# Mutating a nanobody against actin related protein 10

The nanobody covered a patch of actin related protein 10 where a helix ran through a short loop into a strand. That surface offered aromatic and aliphatic side chains, several charges, and backbone groups available for hydrogen bonding. Every structure and effect here came from a model that predicted and rated the interface, not from measurement.

Target sequence: MPLYEGLGSGGEKTAVVIDLGEAFTKCGFAGETGPRCIIPSVIKKAGLPKPIKVVQYNINTEELYSYLKEFIHILYFRHLLVNPRDRRVVVIESVLCPSHFRETLTRVLFKYFEVPVFYVVVFYRAMYC

Starting nanobody: EVQLVESGGRLVRTGGSLRLSCAASGFTINDYVMGWFRQAPGKEREVVAAILPSIDTAWHADFVKGRFTISRDNAKNTVYLQMNSLKPEDTAVYYCAALGGGDYSRRPEDYDYWGQGTQVTVSS

This is the structural model for those sequences.
């Protein structure tokens, strides 16, 4: 479903937009002039001295799922401050990633956060922040 | 021509079990988000369960968790809904639906293809 067609129903909450880059993630709401936050695409684990990158392609599914779950939790509950069940999500990918990464991200959004609608918008060229 | 044909709906007693089938033709179910929806008289159509393309990940609505299970059989191009511990509140027409294009949704208005529905009636 194109983003603009979904906005015509009235009473719908504004979509969350997540631009998940290898170095930085931008997130915010559709129709606003800029992102609500720009943060490094990393998580910090207790007991570990270095942040863990969340965008990794050569990682087992269970670890990737755990990292994405924690990172997406931070986006929702520290930055966006909205209920994931209430809003559509548009994910913008600056690199066409392996199916393993995209499928795992989809599963996190679909199963754990129970996002009601999920779209992926893919850029034809790789872009880094 | 895309077709979805539901079957298996019937009258069952409270506490009983039933398996619905949705046979698809004209497309490969493994490429689509497949969903089960239901509509009781005087109510809006609501999502019951959905299953993602290519991966065996399913979602179930809270009101059926632990009782209903969506699954698919790619060899038969068929989606199932196993319904256990049935209650009178489960009485409805059950619809199978498909959504292509790589996105997913639990909202009925986003689905591309629909079956005709199969009636499930749960008696006291």
């Amino acid at each position: 479903m194109p983003l603009y067609e979904g906005l015509g129903s009235g009473g719908e909450k504004t979509a969350v937009v997540i631009d998940l880059g290898e170095a930085f993630t931008k997130c915010g709401f559709a129709g606003e002039t800029g992102p609500r936050c720009i943060i490094p695409s990393v998580i910090k684990k207790a007991g570990l001295p270095k942040p863990i990158k969340v965008v990794q392609y050569n990682i087992n599914t269970e670890e990737l799922y755990s990292y994405l779950k924690e990172f997406i939790h931070i986006l929702y509950f520290r930055h966006l401050l909205v209920n994931p069940r209430d809003r559509r999500v548009v994910v913008i990918e600056s690199v066409l990633c392996p199916s393993h990464f995209r499928e795992t991200l989809t599963r996190v959004l679909f199963k754990y956060f129970e996002v009601p609608v999920f779209y992926v918008v893919v850029f034809y060229r790789a872009m880094y922040c | 021509e895309v077709q979805l044909v539901e079957s298996g709906g019937r009258l069952v007693r409270t506490g009983g079990s039933l398996r619905l089938s949705c046979a698809a033709s004209g497309f490969t179910i493994n490429d689509y988000v497949m969903g089960w929806f239901r509509q009781a008289p005087g109510k809006e159509r609501e999502v019951v369960a959905a299953i993602l393309p290519s991966i065996d990940t399913a979602w179930h609505a809270d009101f059926v968790k632990g009782r209903f299970t969506i699954s698919r059989d790619n060899a038969k191009n068929t989606v199932y809904l196993q319904m256990n511990s049935l209650k009178p509140e489960d009485t409805a027409v059950y619809y199978c639906a498909a959504l292509g294009g790589g996105d997913y949704s639990r909202r009925p208005e986003d689905y591309d293809y629909w079956g005709q529905g199969t009636q499930v009636t749960v008696s006291s």

Numbering is sequential along each chain rather than by an antibody scheme. Initially, CDR2 lay against the target helix around T106, R107, F110 and K111, while CDR3 followed the target loop and strand from E114 to V120. Each variant was compared with the parent sequence, meaning the best design up to that point.

## The helix face and the neighboring strand

L52A shortened a CDR2 leucine that rested against target T106 and F110. Predicted affinity fell, and the model could not place the nanobody reliably. Alanine was probably too small to cover that part of the helix.

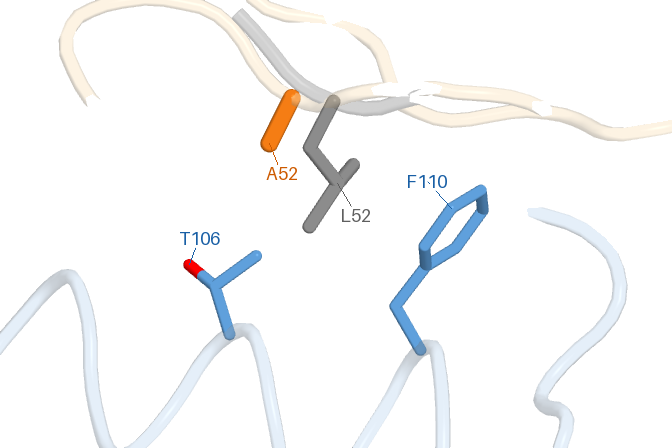
L52A beside target T106 and F110, with the old side chain in gray, the new one in orange and target residues in blue. Each close-up shows one of several predicted models, with close polar atoms joined by dashes; the text follows the consensus of the predictions, so the two can differ.

R107E reversed the charge of a CDR3 arginine that formed a salt bridge with target E12, lay against V117 and sat near the positive R88. Predicted affinity held steady, so the parent sequence stayed. The glutamate only grazed target R88 and V117, while binder T57 gained a hydrogen bond to target R107. Losing both an attraction and a repulsion may have evened out.

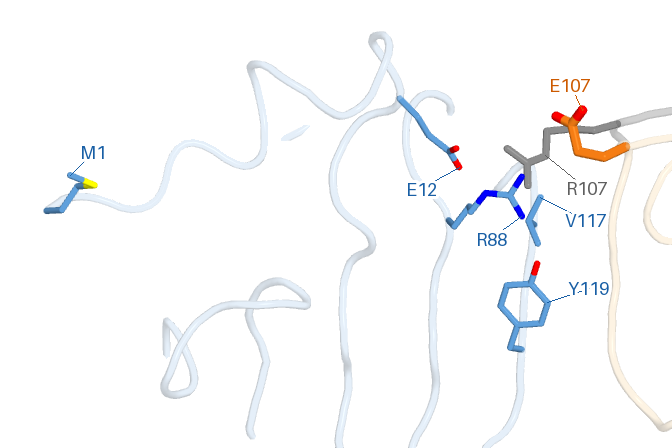
R107E with target E12, R88, V117 and Y119.

S105M enlarged a CDR3 serine that sat against target V117. A steep fall in predicted affinity followed, with no dependable binding pose. Methionine often suits a hydrophobic neighbor, but here it probably lacked room.

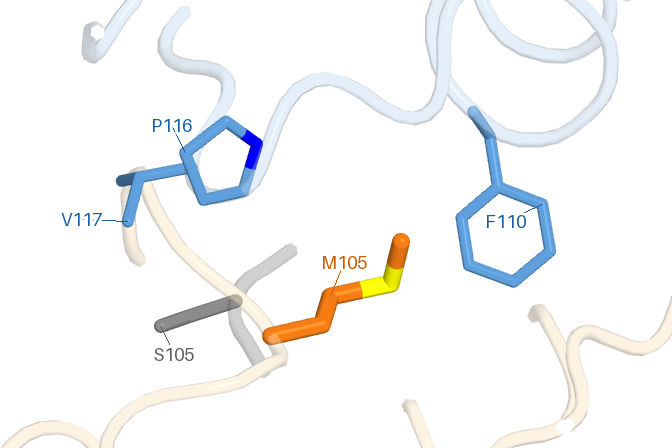
S105M laid onto the parent pose, with target F110, P116 and V117.

Y104T replaced a CDR3 tyrosine that contacted target T106, F110, V115 and F118 and hydrogen bonded to the backbone of the last three. Predicted affinity was essentially unchanged, and the mutation was not kept. Threonine still touched target F110 and F118 and retained the backbone-to-backbone bond with F118, suggesting that the ring was dispensable.

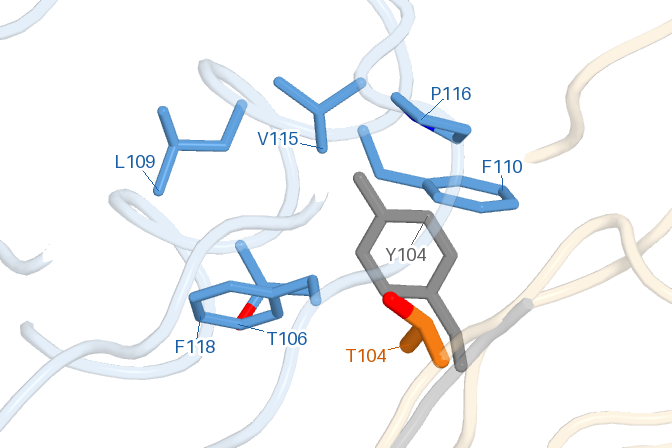
Y104T among target T106, F110, V115 and F118.

V33L lengthened a CDR1 valine that had no consistent target contact. Predicted affinity rose, and L33 entered the parent sequence. The leucine just reached target F110, which gained contact with binder R106 and lost it with T57. Binder D103 and Y104 lost hydrogen bonds to target V120 and V115, respectively. Better filling around F110 was plausible, although these mixed changes did not clearly explain the gain.

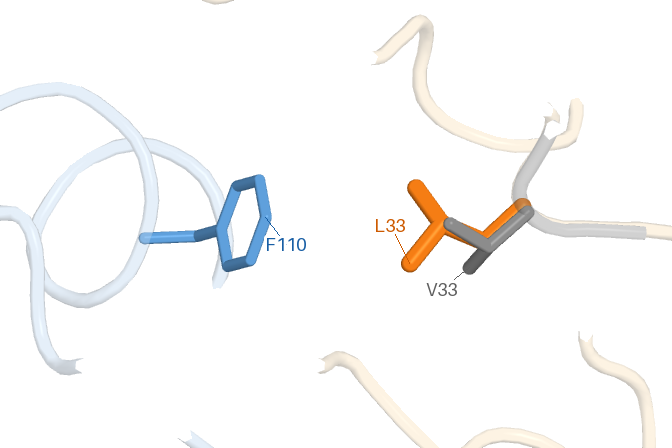
V33L next to target F110.

S105Y put an aromatic ring in place of the CDR3 serine touching target V117. Predicted affinity fell sharply, and the complex could not be modelled with confidence. Together with the methionine result, this suggested a space too tight for large side chains.

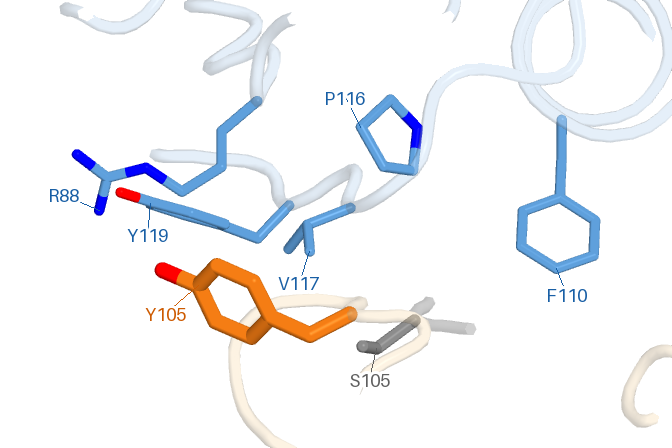
S105Y superimposed on the parent pose, with target R88, F110, P116, V117 and Y119.

Y104V changed the CDR3 tyrosine, which now lay against target T106, F110 and F118. The variant was about level in predicted affinity, and tyrosine stayed. Valine preserved those contacts and the backbone bond to target F118, while binder D103 regained its bond to target V120. A compact side chain again seemed sufficient.

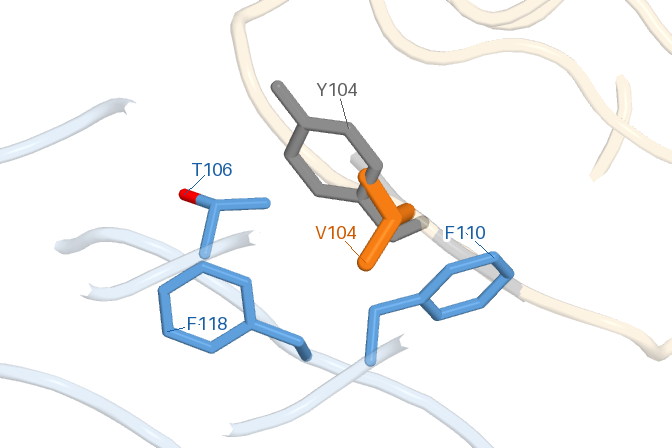
Y104V with target T106, F110 and F118.

## The end of the helix and the connecting loop

A58T/R106L/D110Y altered CDR2 and CDR3 together. Binder A58 had made a backbone hydrogen bond to target K111, and binder D110 had skimmed target V117. Binder R106 had lain against target F110 and E114 and bonded to the backbone of F110, V115 and P116. The combination brought a large fall in predicted affinity and left the pose uncertain. Leucine cannot make arginine's side-chain hydrogen bonds, which was one possible cause, but no mutation was isolated.

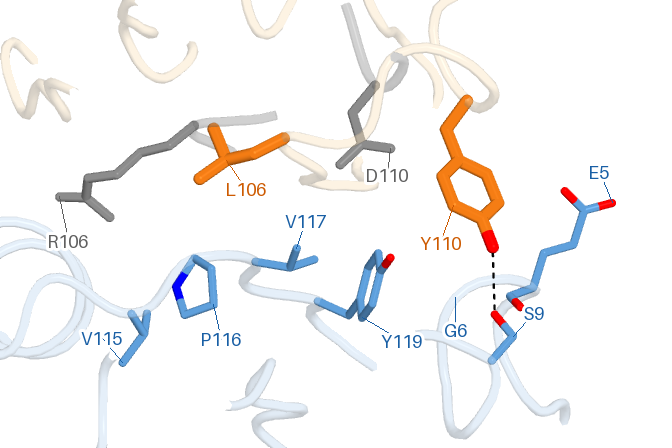
R106L and D110Y, with target residues including V115, P116, V117 and Y119.

A58W replaced the CDR2 alanine whose backbone bonded to target K111. Predicted affinity fell a long way, and no reliable arrangement emerged. Tryptophan has the same backbone groups, so its bulk may have disturbed how CDR2 sat.

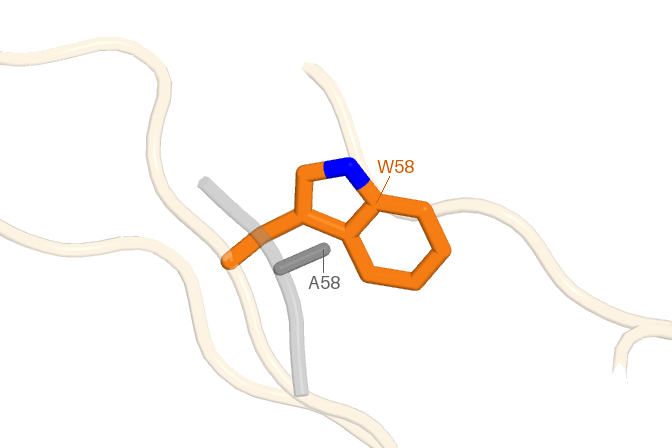
A58W, with no target residue near enough to be drawn.

T57V exchanged a hydroxyl for a methyl group on a CDR2 residue touching target R107 and K111. There was no real change in predicted affinity, and threonine was retained. The similarly shaped valine made the same contacts, so the hydroxyl appeared to contribute little.

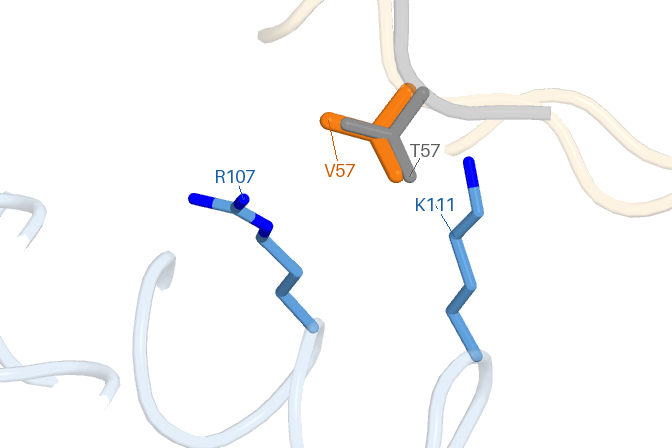
T57V beside target R107 and K111.

## The strand and the patch around target F110

D103E extended a CDR3 aspartate that rested on target Y119. Predicted affinity rose, and the mutation was carried forward. Glutamate kept that contact, while binder G102 gained a backbone-to-backbone bond with target V120 and binder L33 settled against target F110. Since the charge was unchanged, the extra reach probably let CDR3 sit better along the strand.

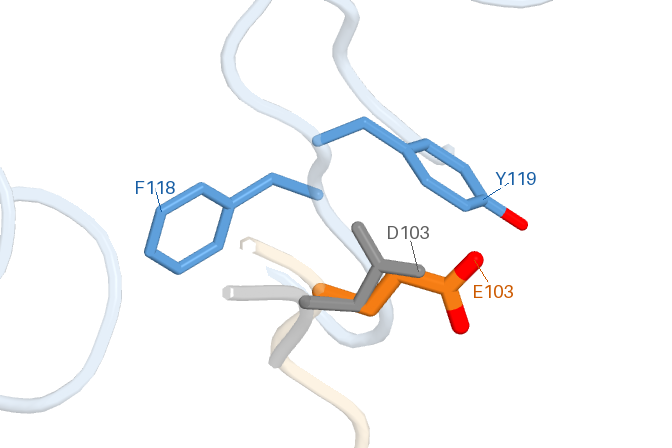
D103E with target F118 and Y119.

L52V/Y104N/R107L changed three binder residues: L52 had touched target T106, R107 and F110, Y104 had touched target T106, F110 and F118, and R107 had touched target V117. Predicted affinity fell heavily. Most of those contacts survived, but V52 lost target R107 and N104 lost target T106. Hydrogen bonds from binder W59 to target E114 and from binder G102 to target V120 also disappeared. The fit may have loosened on both helix and strand, though the mutations could not be judged separately.

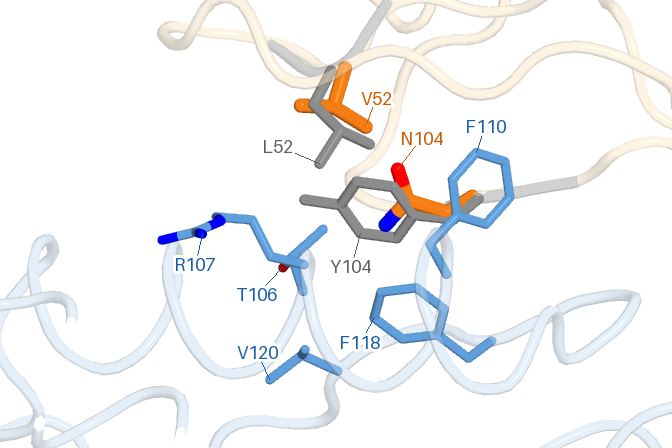
L52V and Y104N, with target T106, R107, F110, F118 and V120.

L33D/W59E/Y104K put a charge into each CDR. All three original residues had contacted target F110, with W59 also bonding to target E114 and Y104 reaching target T106 and F118. The result was a sharp fall in predicted affinity, without a trustworthy pose. Burying charges around a phenylalanine ring means stripping away their water, a likely cost for the set as a whole.

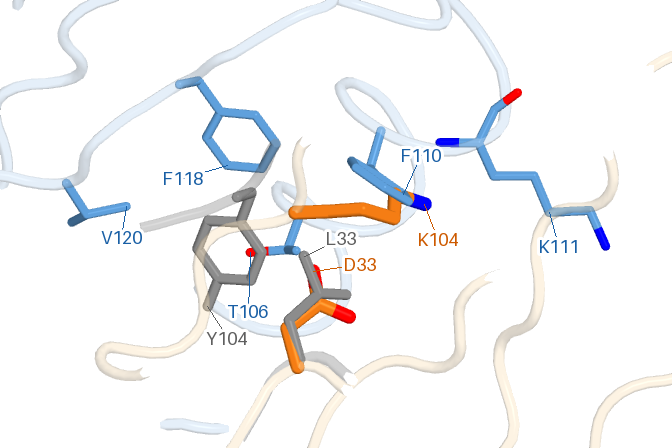
L33D and Y104K laid onto the parent pose, with target T106, F110, K111 and F118.

E103M removed the charge from the CDR3 glutamate lying on target Y119. Predicted affinity rose, and M103 joined the parent sequence. Methionine touched the same tyrosine, so the contacts alone did not explain the difference. A long, flexible, nonpolar chain may have suited the aromatic surface better than a carboxylate.

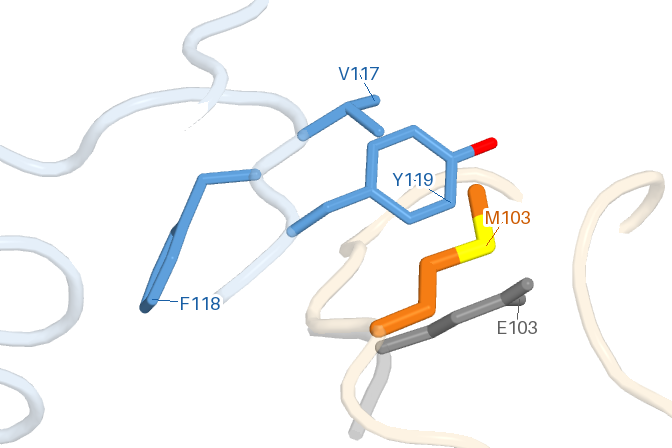
Binder E103M alongside target V117, F118 and Y119.

## The rims near target E103 and V117

S54G/T57P/D110Y combined two CDR2 mutations with one in CDR3. Binder S54 had brushed target E103, binder T57 had rested on target R107 and K111, and binder D110 had made marginal contact with target V117. Predicted affinity rose, and all three were kept. G54 and P57 touched the target only lightly, whereas Y110 lay against V117. Binder D56 gained a salt bridge with target R107 and a backbone hydrogen bond to K111, although binder I55 and W59 lost some contact. Glycine and proline may have reshaped CDR2 while tyrosine extended the covered surface, but this variant did not separate their effects.

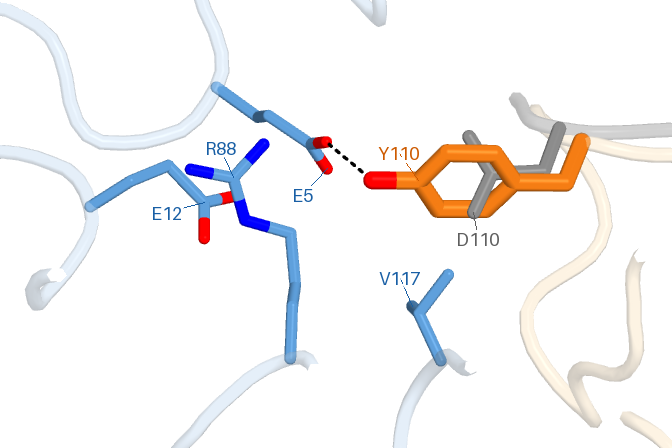
D110Y with target E5, E12, R88 and V117.

G54Y added a ring at the CDR2 glycine that just reached target E103. Predicted affinity fell steeply. Tyrosine made fuller contact with E103, but binder D56 no longer lay against target R107 and lost its salt bridge and backbone bond to K111. The added bulk probably shifted the loop, trading useful interactions for a new contact.

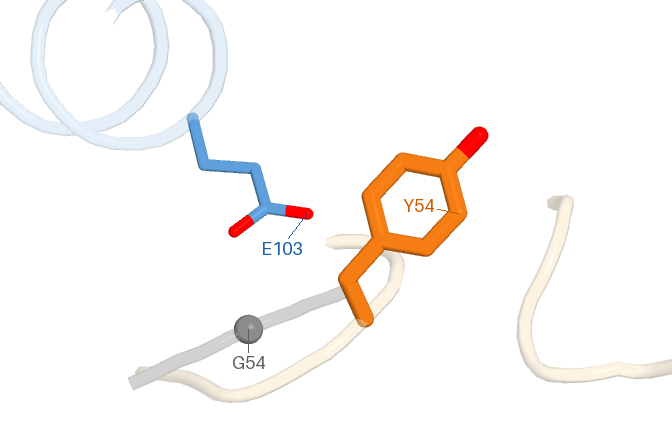
G54Y near target E103, with the parent binder laid onto the new pose.

Y110D restored aspartate in place of the CDR3 tyrosine covering target V117. With this reversal predicted affinity fell, so tyrosine stayed. Aspartate hardly reached V117, and binder S105 lost its hydrogen bond to the backbone of target P116. This single mutation supported a contribution from Y110 itself, probably through nonpolar contact with the valine.

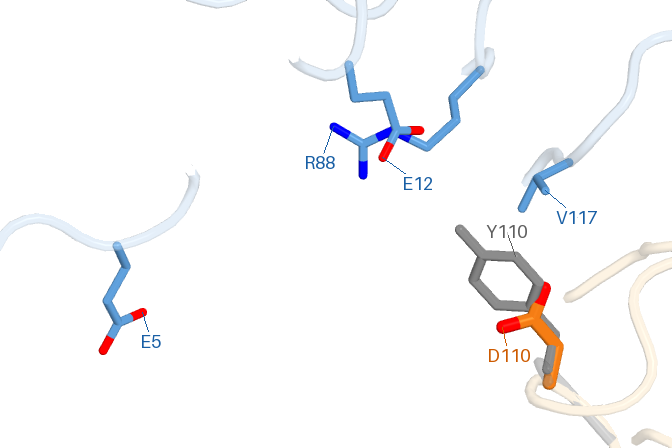
Y110D with target E5, E12, R88 and V117.

M103I/R107Y/Y110D changed three CDR3 residues that all touched target V117. Binder M103 had also contacted target Y119, and binder R107 had paired with target E12. Predicted affinity fell, and the parent sequence was retained. I103 kept only target Y119, Y107 lay against target P116 and V117 without the salt bridge, and D110 scarcely met V117. Y110D had been unfavorable alone, so the roles of the other two mutations remained unclear.

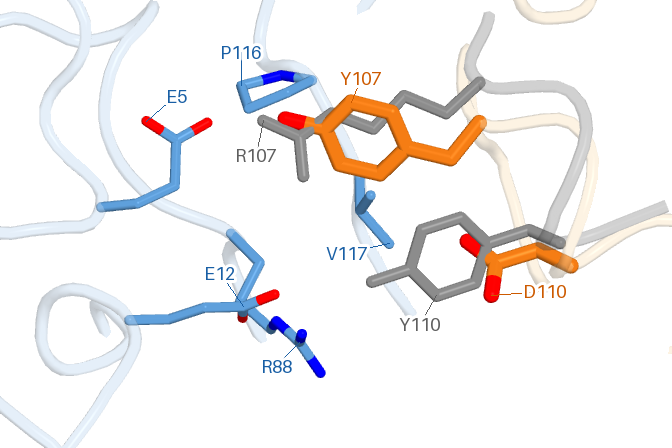
R107Y and Y110D, with target E12, R88, P116 and V117.

## The interface as a whole

The best design carried V33L/S54G/T57P/D103M/D110Y relative to the start. Its predicted affinity was far higher, and its interface was modelled with confidence.

Final nanobody: EVQLVESGGRLVRTGGSLRLSCAASGFTINDYLMGWFRQAPGKEREVVAAILPGIDPAWHADFVKGRFTISRDNAKNTVYLQMNSLKPEDTAVYYCAALGGGMYSRRPEYYDYWGQGTQVTVSS

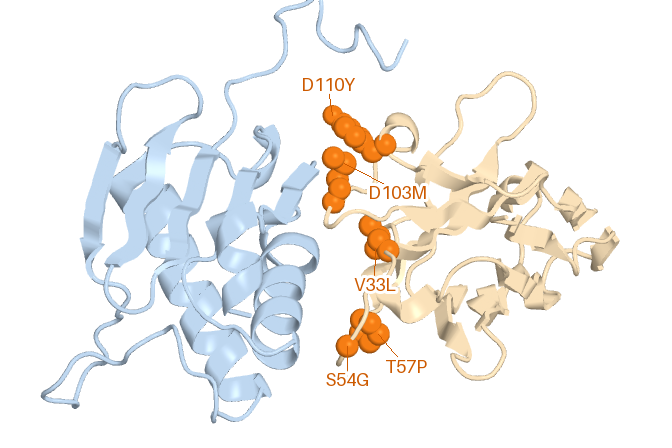
The final complex, with the target in pale blue, the binder in pale orange and side chains that differ from the start as orange spheres.

On the helix, the predictions favored a hydrophobic enclosure of target F110, built from binder L33, A50, L52, W59 and Y104. Leucine was preferred to valine at binder position 33 and to alanine at 52, whereas 104 accepted threonine or valine. Polar interactions bordered this patch: binder D56 paired with target R107 and K111, and binder R106 bonded to the backbone of target F110, E114 and V115.

Along the strand, the predictions favored backbone pairing of binder G102 and Y104 with target V120 and F118. They also favored a long nonpolar methionine at binder 103 over target Y119, and tyrosine at binder 110 against target V117. The charge at binder 107 appeared to matter little.

The changes to avoid, by these predictions, were bulky side chains at binder 54, 58 and 105, and a cluster of charges around target F110. Replacing binder R106 also looked risky, although it was only tested alongside other mutations.